Client: My target is gp15, the head completion protein of Bacillus phage SPP1. Where does my 76-residue minibinder sit on it?

Target: MDIQRVKRLLSITNDKHDEYLTEMVPLLVEFAKDECHNPFIDKDGNESIPSGVLIFVAKAAQFYMTNAGLTGRSMDTVSYNFATEIPSTILKKLNPYRKMAR

Starting design: SLTEEEAIDILELILFLIFDTLDYIAYVMKEEIRKKGGEKAEELLKEVEEMDKKAQTKAIRTIDIMAEKVKETFNQ

Computed backbone of the complex, before any changes:
Amino acid sequence: MDIQRVKRLLSITNDKHDEYLTEMVPLLVEFAKDECHNPFIDKDGNESIPSGVLIFVAKAAQFYMTNAGLTGRSMDTVSYNFATEIPSTILKKLNPYRKMAR
Amino acid sequence: SLTEEEAIDILELILFLIFDTLDYIAYVMKEEIRKKGGEKAEELLKEVEEMDKKAQTKAIRTIDIMAEKVKETFNQ
Repeated sequence: MDIQRVKRLLSITNDKHDEYLTEMVPLLVEFAKDECHNPFIDKDGNESIPSGVLIFVAKAAQFYMTNAGLTGRSMDTVSYNFATEIPSTILKKLNPYRKMAR
Repeated sequence: SLTEEEAIDILELILFLIFDTLDYIAYVMKEEIRKKGGEKAEELLKEVEEMDKKAQTKAIRTIDIMAEKVKETFNQ
């Protein structure tokens, strides 16, 4: 879980968003794990986030960065409803990684 | 010259660009169908959505396969 990978995908070259990304990226990663029913753990027990999940995280983080003023939501809150707020075009990037809940 | 990390980074950027392209194509196709309307509009919209879903799934699986081969190459 490294904000530098997210920043690279979003072409962010400064540190203006580092506090936001440091807080938001872990929340989005945990949401992705829950939504996919998948802890994204390799055979050695280490976290291994697939490229498509990383792209989901990057696009979702970008969505909130560009829409925070429109929704009136404070970027300091952790009171997000990702399942209903993130556009379906972004959410569907998780589809290939979804496992059946059992 | 190319490291494992650099190879994975390139694959991630390629997938990011593919997703943007596929999202745009699906959007344009759906908007044209909506503008024209007609009796088959709903059916055509569903067909575009299914084609887009398949294309994005195929792109993801291709990149994941390539990433796995990169890891195998650097771990022989």

Consultant: On a mostly helical site, where a hydrophobic patch around target Leu9 and Ile55 is flanked by arginines and lysines, with target Pro96 and Tyr97 to one side. All structures and outcomes here are computed predictions, with nothing measured in a lab. Each trial makes swaps in the incumbent, the best binder so far.

Client: What does E12Y/K71F do? Binder Glu12 forms salt bridges with target Arg5 and Arg8 and rests against Ser51 and Leu54; binder Lys71 grazes target Ser48.

Consultant: Predicted binding is sharply reduced, and the binder cannot be placed reliably. Losing an acid beside two arginines is a plausible cause, though neither swap is isolated.

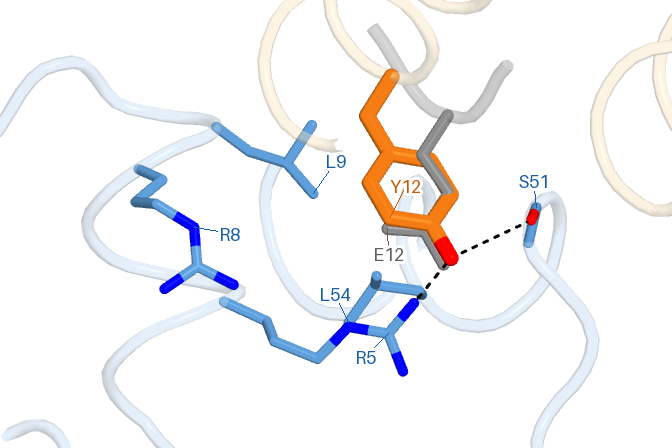
E12Y is shown near target Arg5 and Arg8, with the old side chain gray, the new one orange and target residues blue. Only one of the repeated predictions is pictured each time, with dashes for its possible hydrogen bonds; the description keeps to bonds found in a majority of the models.

Client: And D23E/T57A? Binder Asp23 pairs with target Lys93, and binder Thr57 leans on target Pro96.

Consultant: They reduce predicted binding. No dependable pose emerges, so I can only suggest that the longer acid fits poorly or alanine offers too little surface.

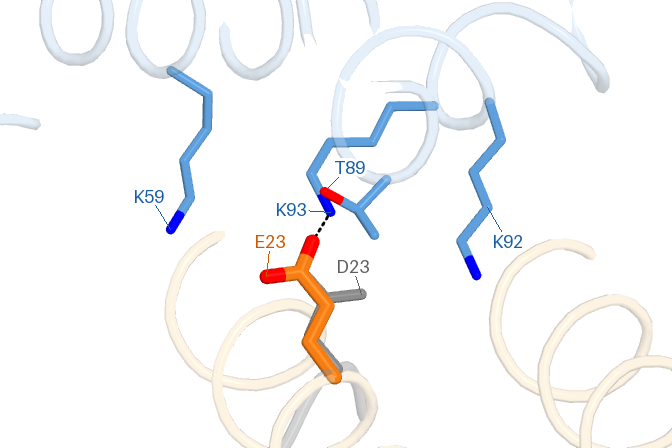
D23E appears with target Lys59, Thr89, Lys92 and Lys93.

Client: What about F16E? That ring lies against target Leu9, Leu10, Ile55 and Lys59.

Consultant: Predicted binding is essentially unchanged, so the incumbent stays. Glutamate loses target Leu10, keeps the other three and forms a salt bridge with Lys59, which may offset the lost hydrophobic surface.

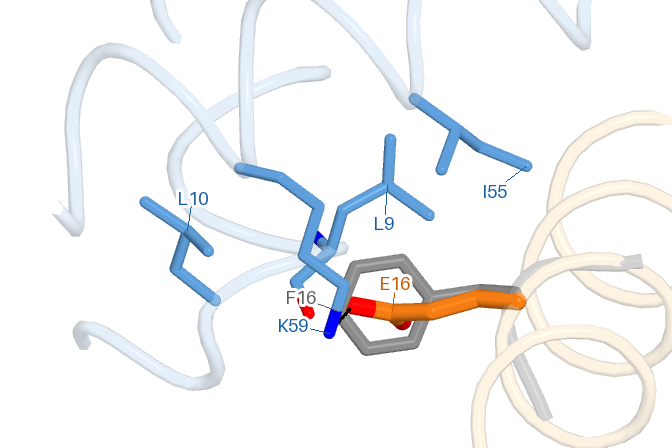
F16E is drawn among target Leu9, Leu10, Ile55 and Lys59.

Client: E12W/I60F replaces the arginine-paired glutamate and an isoleucine touching target Pro96 and Tyr97. What follows?

Consultant: A large reduction in predicted binding, without a trustworthy pose. Lost charge pairing or crowding by either ring could be responsible.

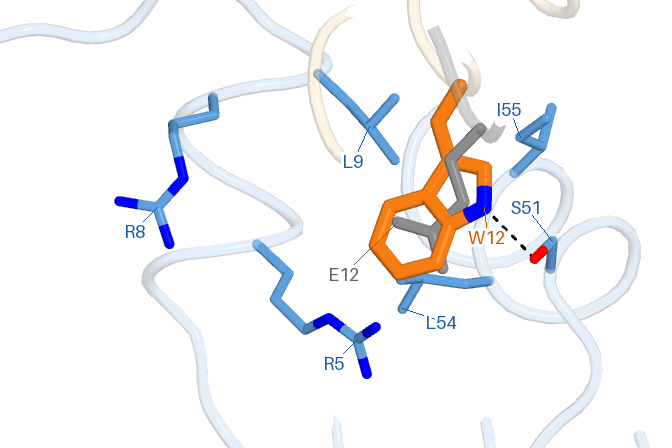
E12W is shown with target Arg5, Arg8, Ser51 and Leu54.

Client: How does D64Y fare? The aspartate hydrogen-bonds to target Tyr97.

Consultant: Predicted binding is reduced, and the placement becomes uncertain. This lone swap suggests that a small hydrogen-bond acceptor suits the spot better than a bulky ring.

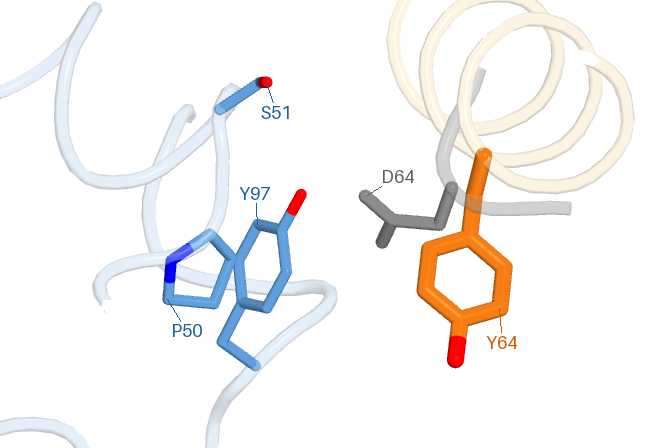
D64Y appears beside target Pro50, Ser51 and Tyr97.

Client: And E12F/T57N, where the old residues meet the target's arginines and Pro96, respectively?

Consultant: The pair greatly reduces predicted binding and leaves no reliable pose. Every aromatic tried at binder position 12 accompanies a steep drop, which points to that position, although each has a companion swap.

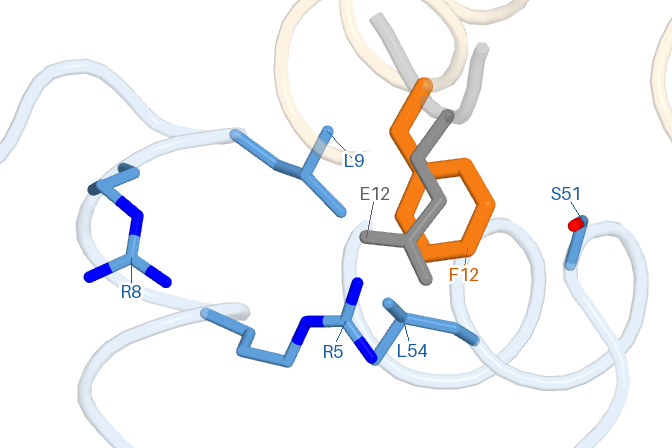
E12F is drawn with target Arg5, Arg8, Ser51 and Leu54.

Client: What of F16L/T57N? Binder Phe16 covers the hydrophobic patch, and binder Thr57 touches target Pro96.

Consultant: Predicted binding is improved, making this the incumbent. Leucine keeps target Leu9 and Ile55, while asparagine still meets target Pro96. A smaller hydrophobic side chain may settle into the patch more easily, but the credit cannot be divided.

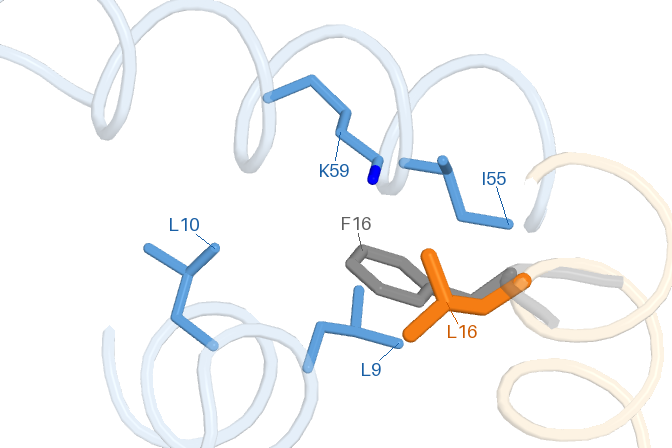
F16L is shown among target Leu9, Leu10, Ile55 and Lys59.

Client: What happens with D9E/K58S? Binder Asp9 lies against target Arg8 in a salt bridge; binder Lys58 has no lasting contact.

Consultant: Predicted binding is slightly reduced, so neither is kept. Glutamate preserves the arginine pairing and serine stays uninvolved. Binder Asp52 loses its bridge to target Lys92, which might explain the dip.

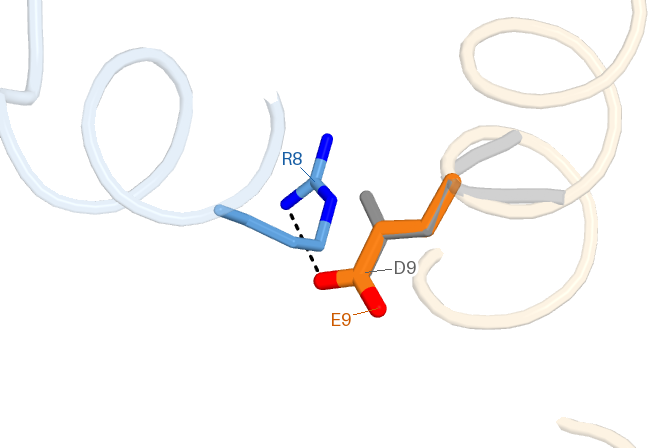
D9E appears beside target Arg8.

Client: And E4A/L16F/D52T? Binder Glu4 has no regular partner, Leu16 meets target Leu9 and Ile55, and binder Asp52 pairs with target Lys92.

Consultant: Here predicted binding is heavily reduced, with no credible pose. Restoring the ring, removing the salt bridge, or both may be to blame.

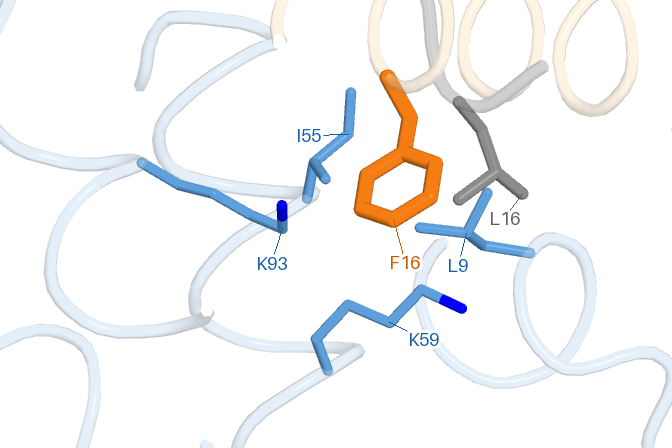
L16F is drawn with target Leu9, Ile55, Lys59 and Lys93.

Client: What about E12D? In the incumbent, that glutamate pairs with target Arg5 and touches Ser51.

Consultant: It greatly improves predicted binding and is carried forward. Aspartate keeps the target Arg5 bridge, hydrogen-bonds to Ser51 and contacts Leu54. Being one carbon shorter probably positions its carboxylate to serve both polar partners in this design.

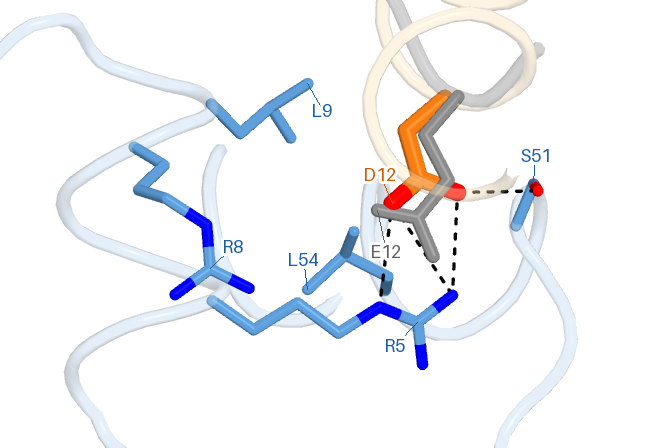
E12D is shown near target Arg5, Ser51 and Leu54.

Client: How about D20Y, at the aspartate paired with target Lys59?

Consultant: Predicted binding is strongly reduced, and no arrangement is dependable. Tyrosine removes the charge and adds bulk, so this spot likely needs a compact acid.

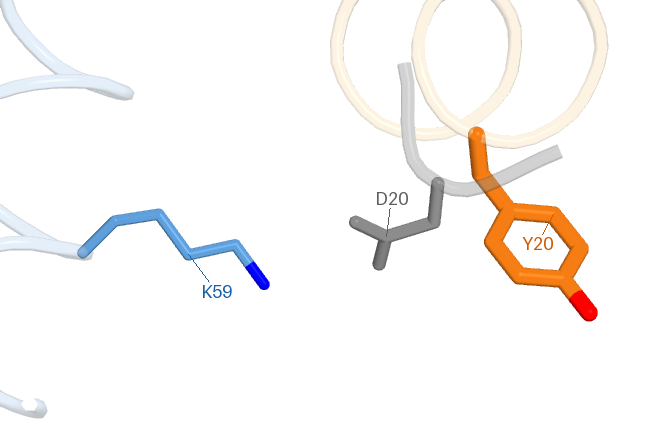
D20Y appears beside target Lys59.

Client: And E6Q/L16V/K53N? Of these binder residues, only Leu16 has steady contacts, with target Leu9 and Ile55.

Consultant: The trio reduces predicted binding by a wide margin. Valine touches the same pair, glutamine stays free, and asparagine hydrogen-bonds to target Lys92. The contacts explain little, though shorter, branched valine may fill the patch less well and favors helices less.

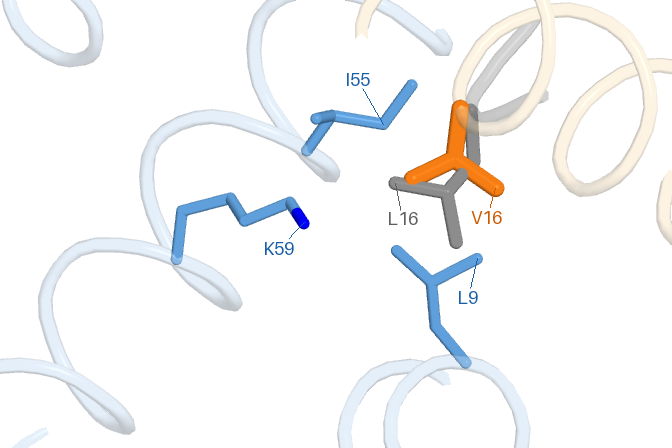
L16V is drawn with target Leu9, Ile55 and Lys59.

Client: What does D23E/N57Y do? Binder Asp23 now bridges target Lys92 and Lys93, while binder Asn57 just brushes target Pro96.

Consultant: Predicted binding is reduced. Tyrosine lies against the proline, but glutamate holds neither lysine, and binder Phe19 and Gln56 lose target Lys93. Both trials containing D23E suggest that the acid's length matters here.

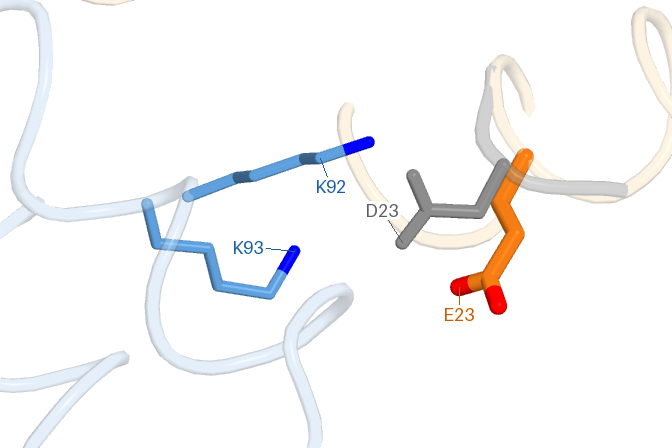
D23E is shown with target Lys92 and Lys93.

Client: And D12E/L13K/F19L? The aspartate meets target Arg5, Ser51 and Leu54; the leucine, target Leu9; the phenylalanine, target Ile55 and Lys93.

Consultant: Together they improve predicted binding, giving a new incumbent. All three keep those partners, although binder Glu12 lacks the hydrogen bond to target Ser51. The binder's second helix gains packing against target Lys92, Lys93 and Pro96. Perhaps the smaller residue at binder position 19 lets that helix approach, but no swap is tested alone.

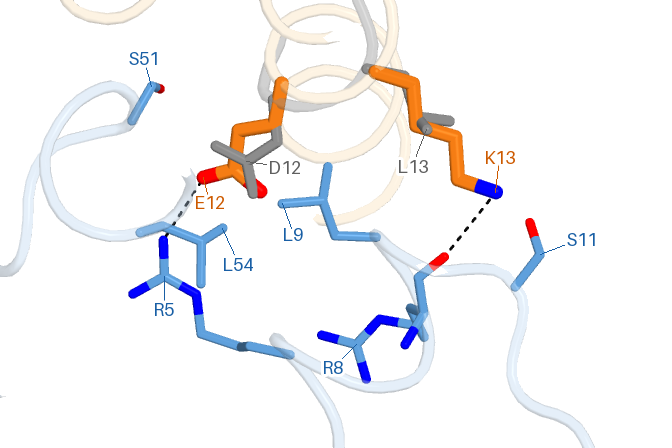
D12E and L13K appear near target Arg5, Arg8, Leu9 and Ser51.

Client: What about K53N/A67I, where neither old residue steadily touches the target?

Consultant: Predicted binding is slightly improved, and both are kept. Asparagine hydrogen-bonds to target Lys92, isoleucine skims target Ser51, and binder Glu12 gains a hydrogen bond to that serine. These small additions may account for the edge.

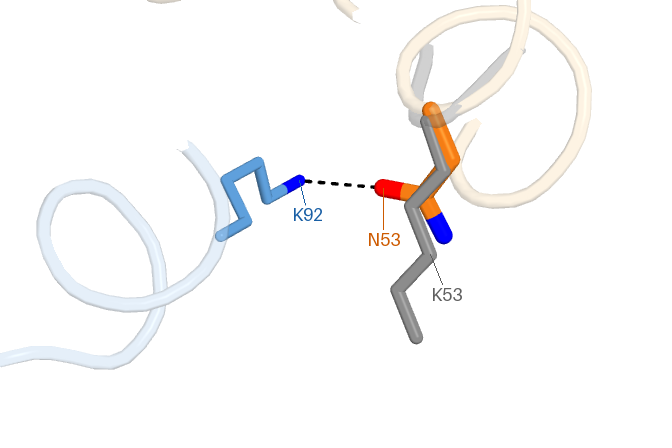
K53N is drawn beside target Lys92.

Client: How does D52W/D64V fare? The first aspartate pairs with target Lys92, and the second hydrogen-bonds to target Tyr97.

Consultant: Predicted binding is markedly reduced. Tryptophan rests on target Thr89 and Lys92, valine hardly reaches Tyr97, and binder Asn53 loses its hydrogen bond. Extra packing apparently cannot replace these polar links, given so large a drop.

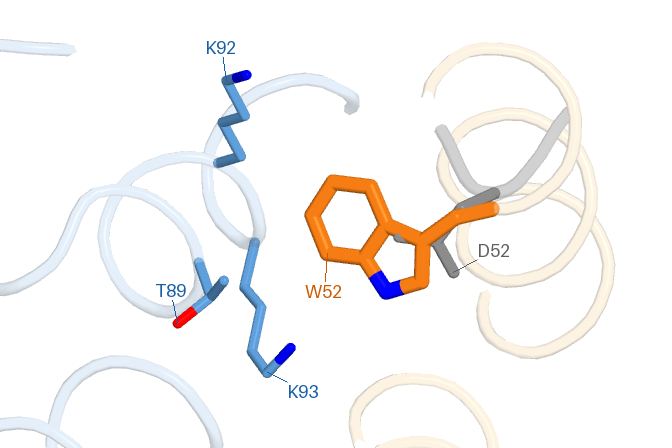
D52W is shown with target Thr89, Lys92 and Lys93.

Client: And E12T? The glutamate currently bridges to target Arg5 and hydrogen-bonds to Ser51.

Consultant: That leaves predicted binding about unchanged, and the incumbent stands. Threonine gives up the salt bridge, keeps the hydrogen bond and touches target Leu9 and Ile55. Charge thus seems dispensable here if a small polar residue compensates.

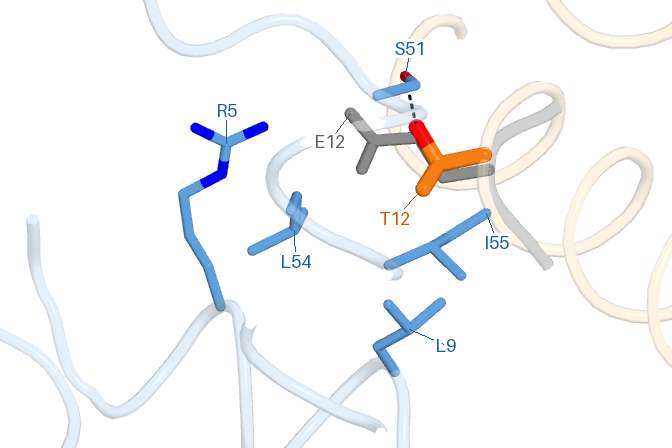
E12T appears among target Arg5, Leu9, Ser51 and Ile55.

Client: What of D9E/K13F/N57E? The old residues contact target Arg8, Leu9 and Pro96, respectively.

Consultant: Predicted binding is effectively unchanged, so none is adopted. Binder Glu9 pairs with target Arg5 and Arg8, and binder Glu57 keeps the proline contact. However, phenylalanine scarcely meets target Leu9, and binder Glu12 loses target Ser51. Gains and losses may cancel.

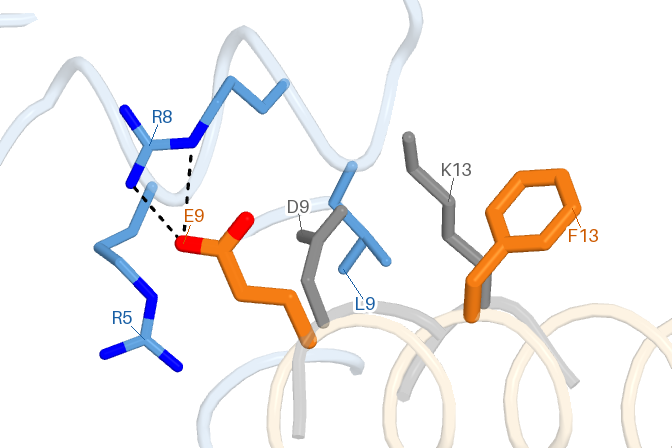
D9E and K13F are drawn with target Arg5, Arg8 and Leu9.

Client: Which design ranks highest overall?

Consultant: The one carrying L13K/F16L/F19L/K53N/T57N/A67I, with glutamate back at position 12. Its modelled interface is confident, and predicted binding is greatly improved over the start.

Final design: SLTEEEAIDILEKILLLILDTLDYIAYVMKEEIRKKGGEKAEELLKEVEEMDNKAQNKAIRTIDIMIEKVKETFNQ

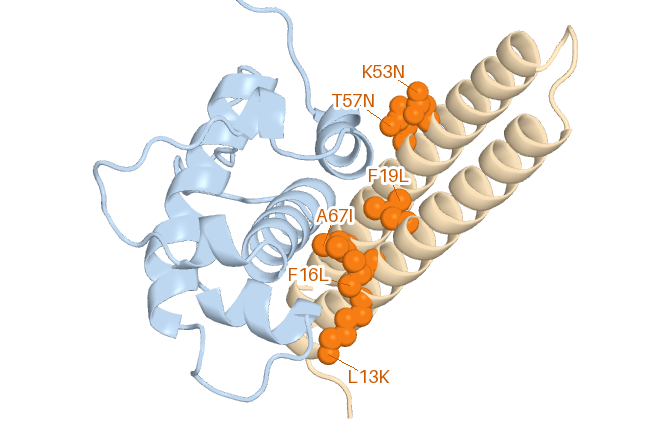
The whole final complex shows the target in pale blue and the binder in pale orange, with side chains that differ from the start as orange spheres.

Client: So what does this target want from a binder?

Consultant: The predictions favor a moderately sized hydrophobic center edged with acids. Binder leucines 15, 16 and 19 cover the patch around target Leu9 and Ile55, while binder Ile60 lies on target Pro96 and Tyr97. The preference for leucine at 16 and 19 rests on combined swaps.

Around that center, they favor an acid at binder position 9 for target Arg8, and aspartates at binder positions 20, 23, 52 and 64 for target Lys59, Lys93, Lys92 and Tyr97, respectively. Binder position 12 suits a polar side chain that can hydrogen-bond to target Ser51: aspartate gives the clearest single-swap gain, though glutamate and threonine also serve.

They argue against tyrosine at binder positions 20 and 64. With less certainty, because other swaps come along, they also disfavor aromatics at 12, valine or phenylalanine at 16, a longer acid at 23 and losing the acid at 52.